Editing a helical minibinder against ribosomal protein bL9

The starting design is a 70-residue, three-helix minibinder that rests its first and third helices against large ribosomal subunit protein bL9 from Candidatus Liptonbacteria. All structures and binding changes here are computational predictions, and none is confirmed by measurement.

Target: MRVLLVRDVPGVGKKNEVRTVPDGYGRNFLIPQGLARMATEGVVRETSMRHDQEEKRREELLLAHRAAAERLKGMKLSLEVKAGEKGEVWSPVGAKDIAKALAGKGLGNIEVKLERPLKQLGAHRVTVDFGLGVTCSLSVELTPS

Starting binder: SEKELNEVLYFIFKVYKGMDKAKDPLEFLRRSKRKARKLMKKVKDNPRARKHLRAFLNYLDEMEEKVKAQ

Predicted complex (target, then binder):
């Protein structure tokens, strides 16, 4: 009999796969235990469409993260700050300040990794994490206001 | 744990695969029940795994009674 797996079943298949199993195994164990459903054309089609849409969305998100990372590689983020004559910044620039500036440029939902607030004028490099294993190095320049 | 659940499900799959190939069905069923009871002790703190094993043990009991009635 054909069954649609509701979860991964070792030796049989993965969640959302349609598999042919012995009738006794399907009727007396898999279906009564909620591990599989009887595979109808409507159930199979609906499940396949949902799976394909989820995979497509994940691929699109990964591509968007990679494109955002490439955009940041070519970007220099300039922030105007008040500083003393020796270049010491009066209000140190933290990860939240950099993330806010990036959100204003359409780069939200990112994590800026910064061990210490930036306390000097000039060029700095910080790590940005987009999720899904995508990271890059961002050039941040602090300039006198 | 998910590992214990998968171990139980794989055990049950193997027993179902072996049922039609057994030369001595009654001995196969009795041996499978002994293995299932040992596995039940191993997963004593896993309610999901124990649920499936308990249902499977009940099925093996029914199958043993059918074979004995022949």
């Amino acid at each position: 009999m054909r069954v649609l797996l509701v979860r991964d079943v070792p030796g049989v298949g993965k969640k959302n796969e349609v598999r042919t199993v012995p009738d006794g195994y399907g009727r007396n164990f898999l279906i009564p235990q909620g591990l599989a459903r009887m595979a109808t054309e409507g159930v199979v089609r609906e499940t396949s469409m949902r799976h394909d849409q989820e995979e497509k969305r994940r691929e699109e998100l990964l591509l968007a993260h990679r494109a955002a990372a490439e955009r940041l590689k070519g970007m220099k983020l300039s922030l105007e700050v008040k500083a003393g004559e020796k270049g010491e910044v009066w209000s140190p620039v933290g990860a939240k300040d950099i993330a806010k500036a990036l959100a204003g440029k359409g780069l939200g939902n990112i994590e800026v990794k910064l061990e210490r607030p930036l306390k000097q004028l000039g060029a700095h490099r910080v790590t940005v994490d987009f999720g899904l294993g995508v990271t890059c190095s961002l050039s941040v320049e602090l300039t006198p206001s | 744990s998910e590992k214990e659940l998968n171990e139980v499900l794989y055990f049950i799959f193997k027993v179902y695969k072996g049922m039609d190939k057994a030369k001595d069905p009654l001995e196969f069923l009795r041996r499978s029940k002994r293995k299932a009871r040992k596995l039940m002790k191993k997963v004593k703190d896993n309610p999901r795994a124990r649920k499936h094993l308990r249902a499977f043990l009940n099925y093996l009991d029914e199958m043993e009674e059918k074979v004995k009635a022949q």

On binder helix 1, Glu2, Leu5 and Asn6 gather around target Arg7. Leu9, Tyr10, Ile12, Phe13 and Tyr16 cover the target's loop at Pro10, Gly11 and Val12 and its helical residues Gly24, Tyr25 and Phe29. On binder helix 3, Arg48 lies near target Arg7, His52 meets target Phe29, Gln33 and Leu35, and Tyr59 leans on target Asn28.

Each variant is built on and compared with the template, meaning the best design so far. Edits always refer to the binder.

Variant 1. Swap in p.Leu5Ala/p.Asn6Gln and the binder ends up weaker in the prediction. Ala5 is too short to reach target Arg7 as leucine does. Gln6 stays against target Pro10 but moves its hydrogen bond from Arg7 to the backbone of target Asp8. Binder Glu2 also loses its salt bridge to Arg7, and binder His52 its packing against target Gln33. Loosening around Arg7 may explain the decline, and the template is kept.

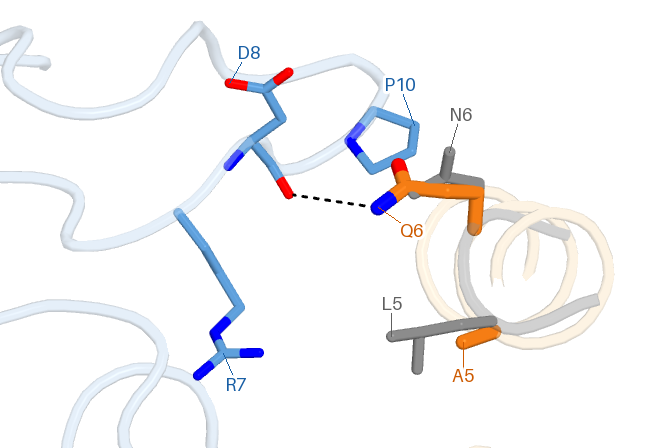
The p.Leu5Ala/p.Asn6Gln edits near target Arg7, Asp8 and Pro10, with old side chains gray, new ones orange and target residues blue. Throughout, dashed lines are the polar contacts of just the one model drawn; the discussion ignores those that don't recur across predictions.

Variant 2. With p.Leu9Asn/p.Ile12Leu, predicted binding suffers badly, and the model cannot place the binder reliably. In the template, Leu9 bridges target Pro10 and Phe29, and Ile12 also touches Phe29. A polar amide in this greasy patch is the likelier culprit, although leucine's different branching could contribute. Neither edit is retained.

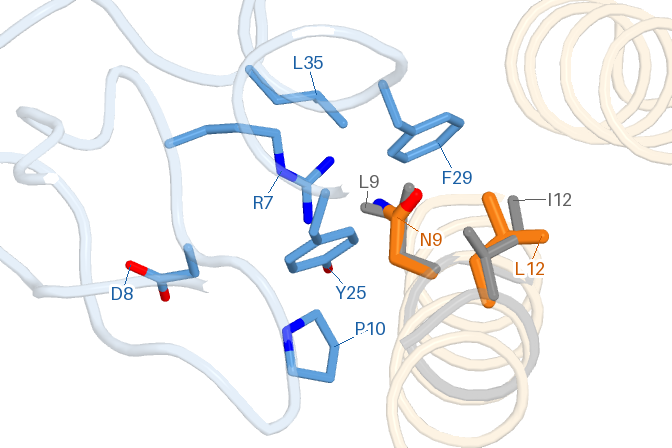
The p.Leu9Asn/p.Ile12Leu edits, overlaid on the template's pose, near target Pro10, Tyr25 and Phe29.

Variant 3. For p.Glu2Thr/p.Phe56Leu against the template, the computed result is better. Thr2 gives up the salt bridge to target Arg7, and Leu56 has no lasting target contact where phenylalanine grazed Phe29. Binder Ala55, however, now rests against target Gln33. A smaller residue at 56 may let helix 3 settle closer, but the contacts explain the gain only weakly. This variant becomes the template.

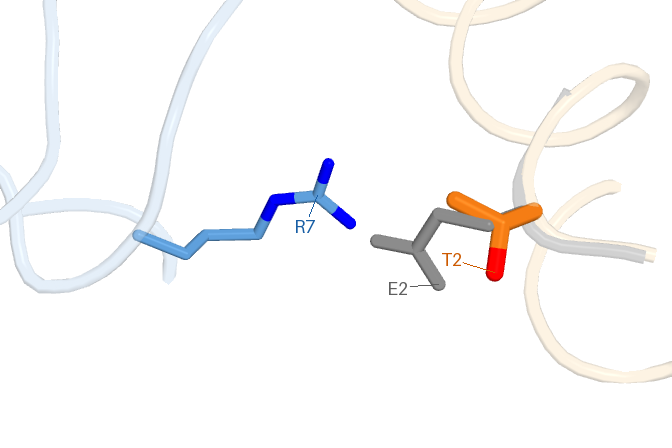
The p.Glu2Thr edit beside target Arg7.

Variant 4. Set p.Lys51Met/p.Tyr59Asp against the template, and the variant is predicted to bind far more weakly. No dependable pose emerges. Lys51 only brushes target Gln33 in the template, whereas Tyr59 lies against target Asn28. Replacing that ring with a short, charged group that is costly to strip of water seems the more damaging edit. The template stands.

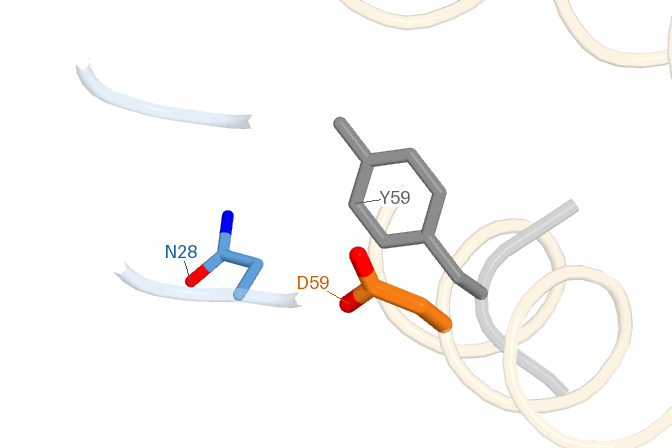
The p.Tyr59Asp edit beside target Asn28.

Variant 5. In brief, p.Asn6Gly/p.Tyr16Arg is predicted to be much worse, leaving the binder's position uncertain. Glycine removes the side chain that hydrogen-bonds to target Arg7 and touches Pro10, and it tends to destabilize helices. Arginine brings a charge to where Tyr16 covers target Gly24, Tyr25 and Phe29. Either could be responsible, and both are dropped.

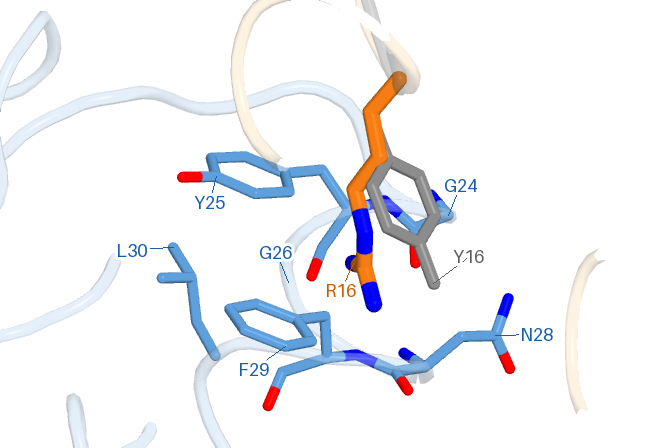
The p.Tyr16Arg edit, overlaid on the template's pose, near target Gly24, Tyr25 and Phe29.

Variant 6. Swap in p.Lys17Met/p.Arg48Glu and the modelled binder ends up stronger. Neither old side chain holds a steady target contact in the template. Met17 now lies against target Pro22 and Tyr25, extending the nonpolar interface. Glu48 only skims target Arg7, but it puts a negative charge where a positive one sat. Both effects plausibly help, and the pair goes into the template.

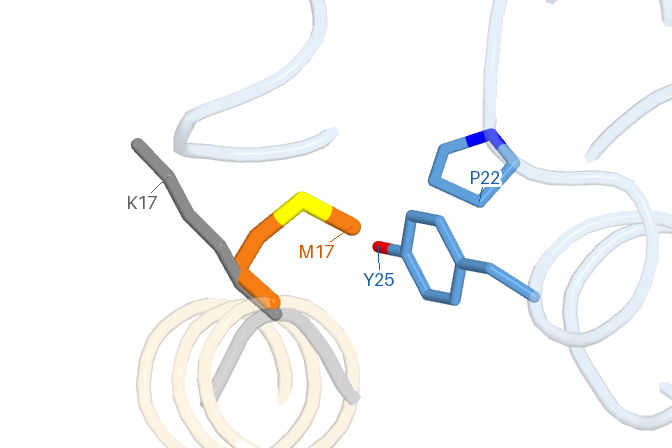
The p.Lys17Met edit beside target Pro22 and Tyr25.

Variant 7. With p.Phe13His/p.Tyr16Met/p.Tyr59Ile, predicted binding improves. His13 gives up phenylalanine's contact with target Val12 but stays against Gly11 and Tyr25, adding hydrogen bonds to the Gly11 backbone and to Tyr25. Met16 touches only target Tyr25, while Ile59 keeps target Asn28 and also reaches Phe29.

Elsewhere, binder Glu48 forms a salt bridge with target Arg7 and binder Ala55 meets target Phe29, while Leu5's packing and Asn6's hydrogen bond at Arg7 are lost. The new polar bonds and closer cover of Phe29 probably outweigh these losses, though no single edit can be credited. All three carry forward as the new template.

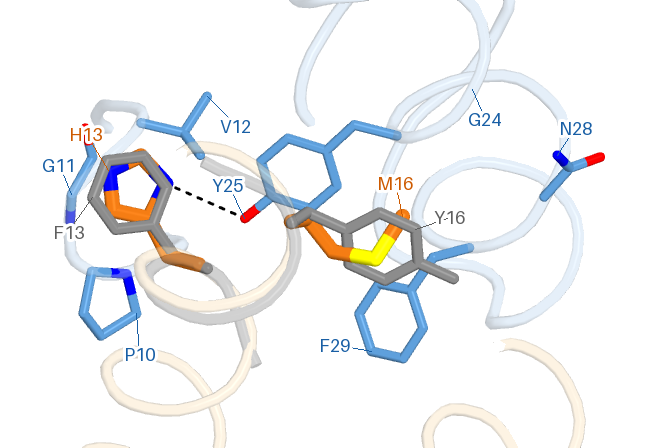
The p.Phe13His/p.Tyr16Met edits near target Gly11, Val12, Tyr25 and Phe29.

Variant 8. For p.Leu5Trp/p.Met16Gln/p.Glu48Arg against the template, the computed result is far worse, with no trustworthy pose. Arg48 replaces the salt-bridge partner of target Arg7 with a like charge, and Gln16 puts an amide where methionine lies on target Tyr25. Trp5 adds bulk where leucine hardly reaches Arg7. Charge repulsion and lost nonpolar contact are plausible causes, and the template is unchanged.

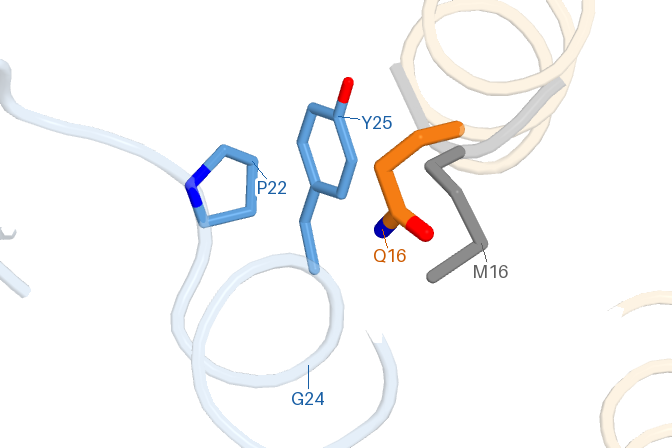
The p.Met16Gln edit, overlaid on the template's pose, near target Pro22, Gly24 and Tyr25.

Variant 9. Compare p.Met16His/p.Leu56Lys with the template, and the variant is expected to bind far more weakly. The model finds no convincing placement. Histidine makes the contact with target Tyr25 more polar. Leu56 has no regular target contact, so any harm from lysine may come through the binder's own packing or a charge near the interface. Both edits are discarded.

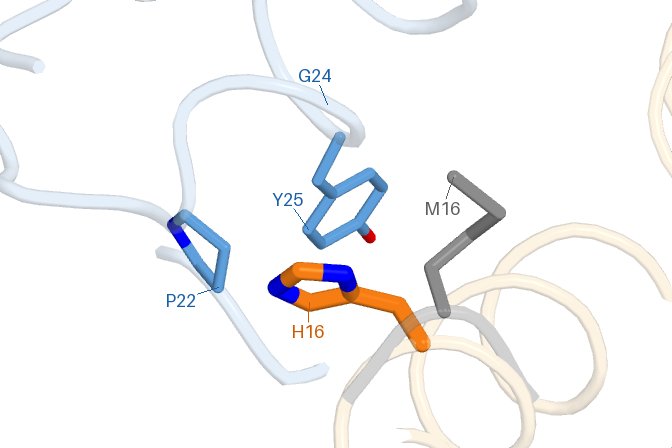
The p.Met16His edit, overlaid on the template's pose, near target Pro22, Gly24 and Tyr25.

Variant 10. Summed up, p.Ile12Phe/p.Met16Ile is much worse in the prediction, and its pose is unreliable. Both edits are nonpolar, which suggests a problem of shape. Phe12 may crowd target Phe29 where isoleucine fits, and the β-branched Ile16 may not follow target Tyr25 as flexible methionine does. The template stays.

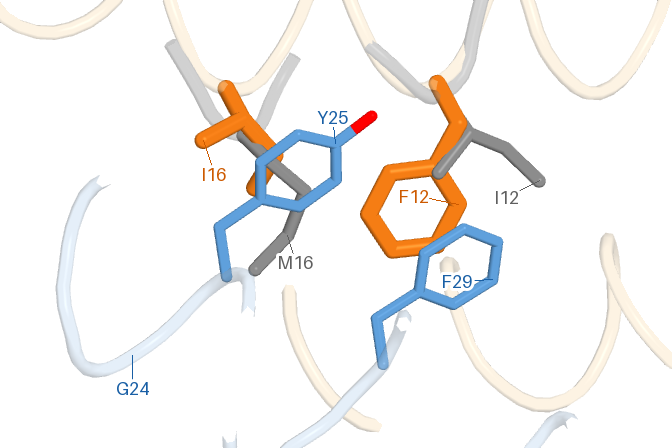
The p.Ile12Phe/p.Met16Ile edits near target Gly24, Tyr25 and Phe29.

Variant 11. Swap in p.Met16Phe/p.Ala22Pro/p.Lys68Leu and the binder is predicted to bind about as well as the template. Phe16 keeps target Tyr25 and adds Phe29, but binder His13 loses its hydrogen bond to the target Gly11 backbone, so gain and loss may cancel. Binder positions 22, in a loop, and 68, on helix 3, make no sustained target contact before or after. Nothing is carried forward.

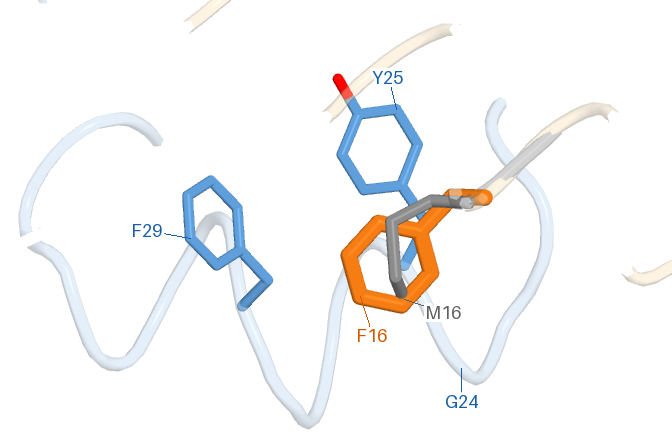
The p.Met16Phe edit near target Gly24, Tyr25 and Phe29.

Variant 12. With p.Lys51Leu/p.Ile59Lys, predicted binding suffers. Leu51 brushes target Gln33 just as lysine does. Lys59 still meets target Asn28 but leaves Phe29. Binder Leu9 and His52 also lose Phe29, and His52 no longer nestles against Gln33. The charged residue at 59 probably disturbs the nonpolar cluster around Phe29, and the template is retained.

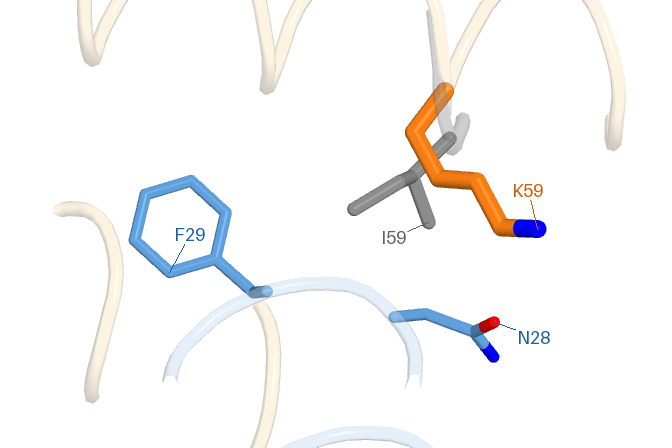
The p.Ile59Lys edit beside target Asn28 and Phe29.

Variant 13. For p.His13Tyr/p.His52Trp against the template, the computed result is worse. Tyr13 covers target Gly11, Val12 and Tyr25 but makes none of histidine's hydrogen bonds. Trp52 keeps target Phe29, Gln33 and Leu35 but loses the hydrogen bond to Gln33. Binder Met17 also slips off target Tyr25. Larger rings apparently cannot make up for the polar bonds, so the template keeps its histidines.

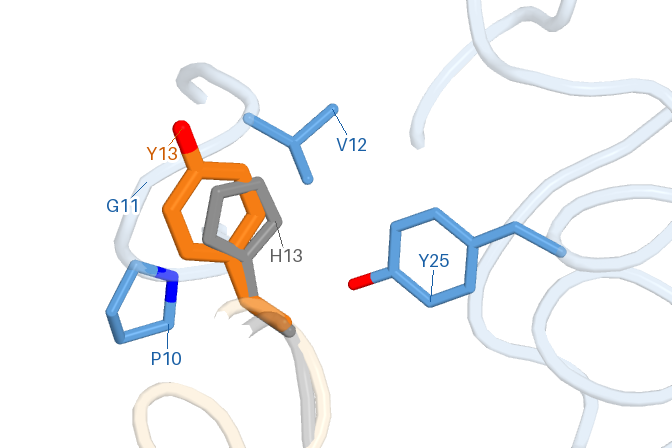
The p.His13Tyr edit near target Gly11, Val12 and Tyr25.

Variant 14. Set p.His52Asn/p.Ile59Ser against the template, and the variant is modelled as binding far more weakly. Asn52 keeps target Phe29 but loses Leu35 and Gln33, hydrogen bond included. Ser59 leaves Phe29 and scarcely reaches target Asn28. Binder Met16 picks up Phe29, but these small polar residues seem to leave helix 3 with too little grip. Neither is adopted.

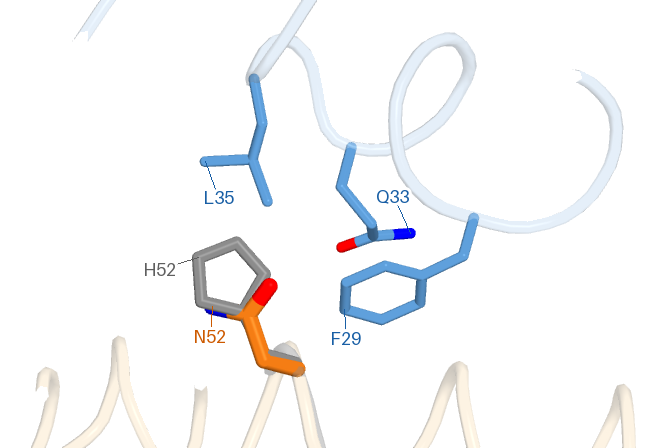
The p.His52Asn edit near target Phe29, Gln33 and Leu35.

Variant 15. In a word, the prediction for p.Met16Phe/p.Leu29Tyr/p.Lys38Arg is neutral. Binder positions 29 and 38, on helix 2, have no steady target contact with either side chain. Phe16 again adds target Phe29 to Tyr25, and binder His13 again loses its bond to the target Gly11 backbone. Binder Met17 loses Tyr25 as well. The repeat suggests that phenylalanine gains contact at its neighbors' expense. The template is unchanged.

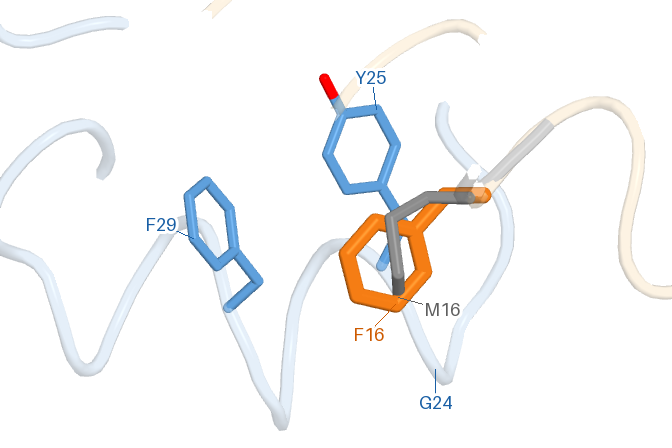
The p.Met16Phe edit with target Gly24, Tyr25 and Phe29.

Variant 16. Swap in p.Leu9Phe/p.Ile12Val/p.Met16Tyr and the predicted binder ends up weaker. Phe9 keeps target Pro10 but trades Phe29 for Arg7 and Leu35, while Val12 still touches Phe29. Tyr16 regains its original reach over target Gly24, Tyr25 and Phe29. Binder His13, however, loses its hydrogen bonds to Gly11 and Tyr25 and its packing against Tyr25. The added rings may push it out of position, and the edits are set aside.

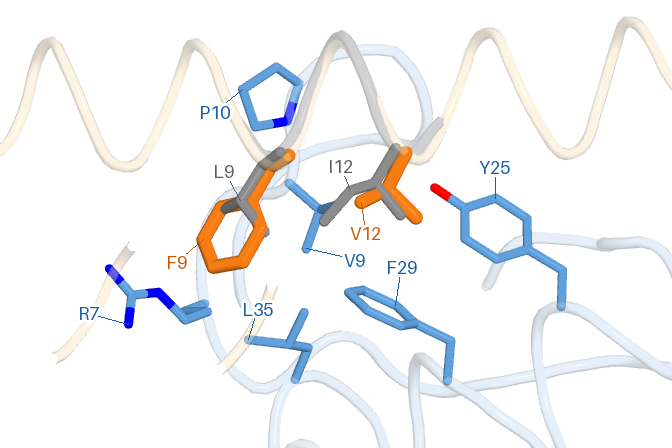
The p.Leu9Phe/p.Ile12Val edits near target Arg7, Pro10, Phe29 and Leu35.

Variant 17. With p.Leu5Trp/p.Tyr10Leu, predicted binding is essentially unaffected. Trp5 spreads over target Arg7, Pro10 and Leu35, where leucine only grazes Arg7. Leu10 keeps Pro10 but loses tyrosine's contact with target Gly11, so the edits may offset each other. Tryptophan's fit here suggests that the other edits drove the decline in variant 8. The template stays.

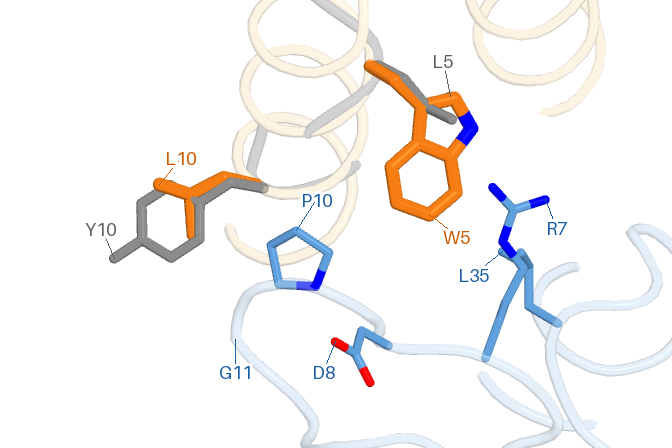
The p.Leu5Trp/p.Tyr10Leu edits near target Arg7, Pro10, Gly11 and Leu35.

The best design overall is variant 7, which carries p.Glu2Thr/p.Phe13His/p.Tyr16Met/p.Lys17Met/p.Arg48Glu/p.Phe56Leu/p.Tyr59Ile. It is predicted to bind far better than the starting design, and its interface is modelled with confidence.

Final binder: STKELNEVLYFIHKVMMGMDKAKDPLEFLRRSKRKARKLMKKVKDNPEARKHLRALLNILDEMEEKVKAQ

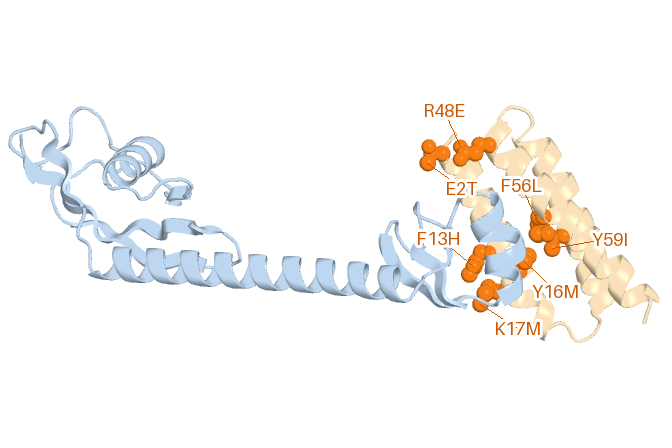
The whole final complex, with the target pale blue, the binder pale orange and side chains that differ from the start shown as orange spheres.

Because every variant combines edits, preferences at single positions are inferences. The predictions favor a snug nonpolar surround for target Phe29, supplied by binder Leu9, Ile12, Ala55 and Ile59, with binder Asn6 and Tyr10 against target Pro10. At target Tyr25 they favor flexible methionines at binder positions 16 and 17, the latter also reaching target Pro22. Phenylalanine at 16 is tolerated without a net gain.

For polar contacts, the predictions favor histidine at binder position 13, bonding to the target Gly11 backbone and Tyr25, and at 52, bonding to target Gln33 while covering Phe29 and Leu35. They also favor an acid at binder position 48, opposite target Arg7.

They disfavor polar or charged side chains at binder positions 9, 16 and 59, a positive charge at 48, and probably a ring at 12 or β-branching at 16. Extra bulk is best avoided wherever it costs the histidines their hydrogen bonds.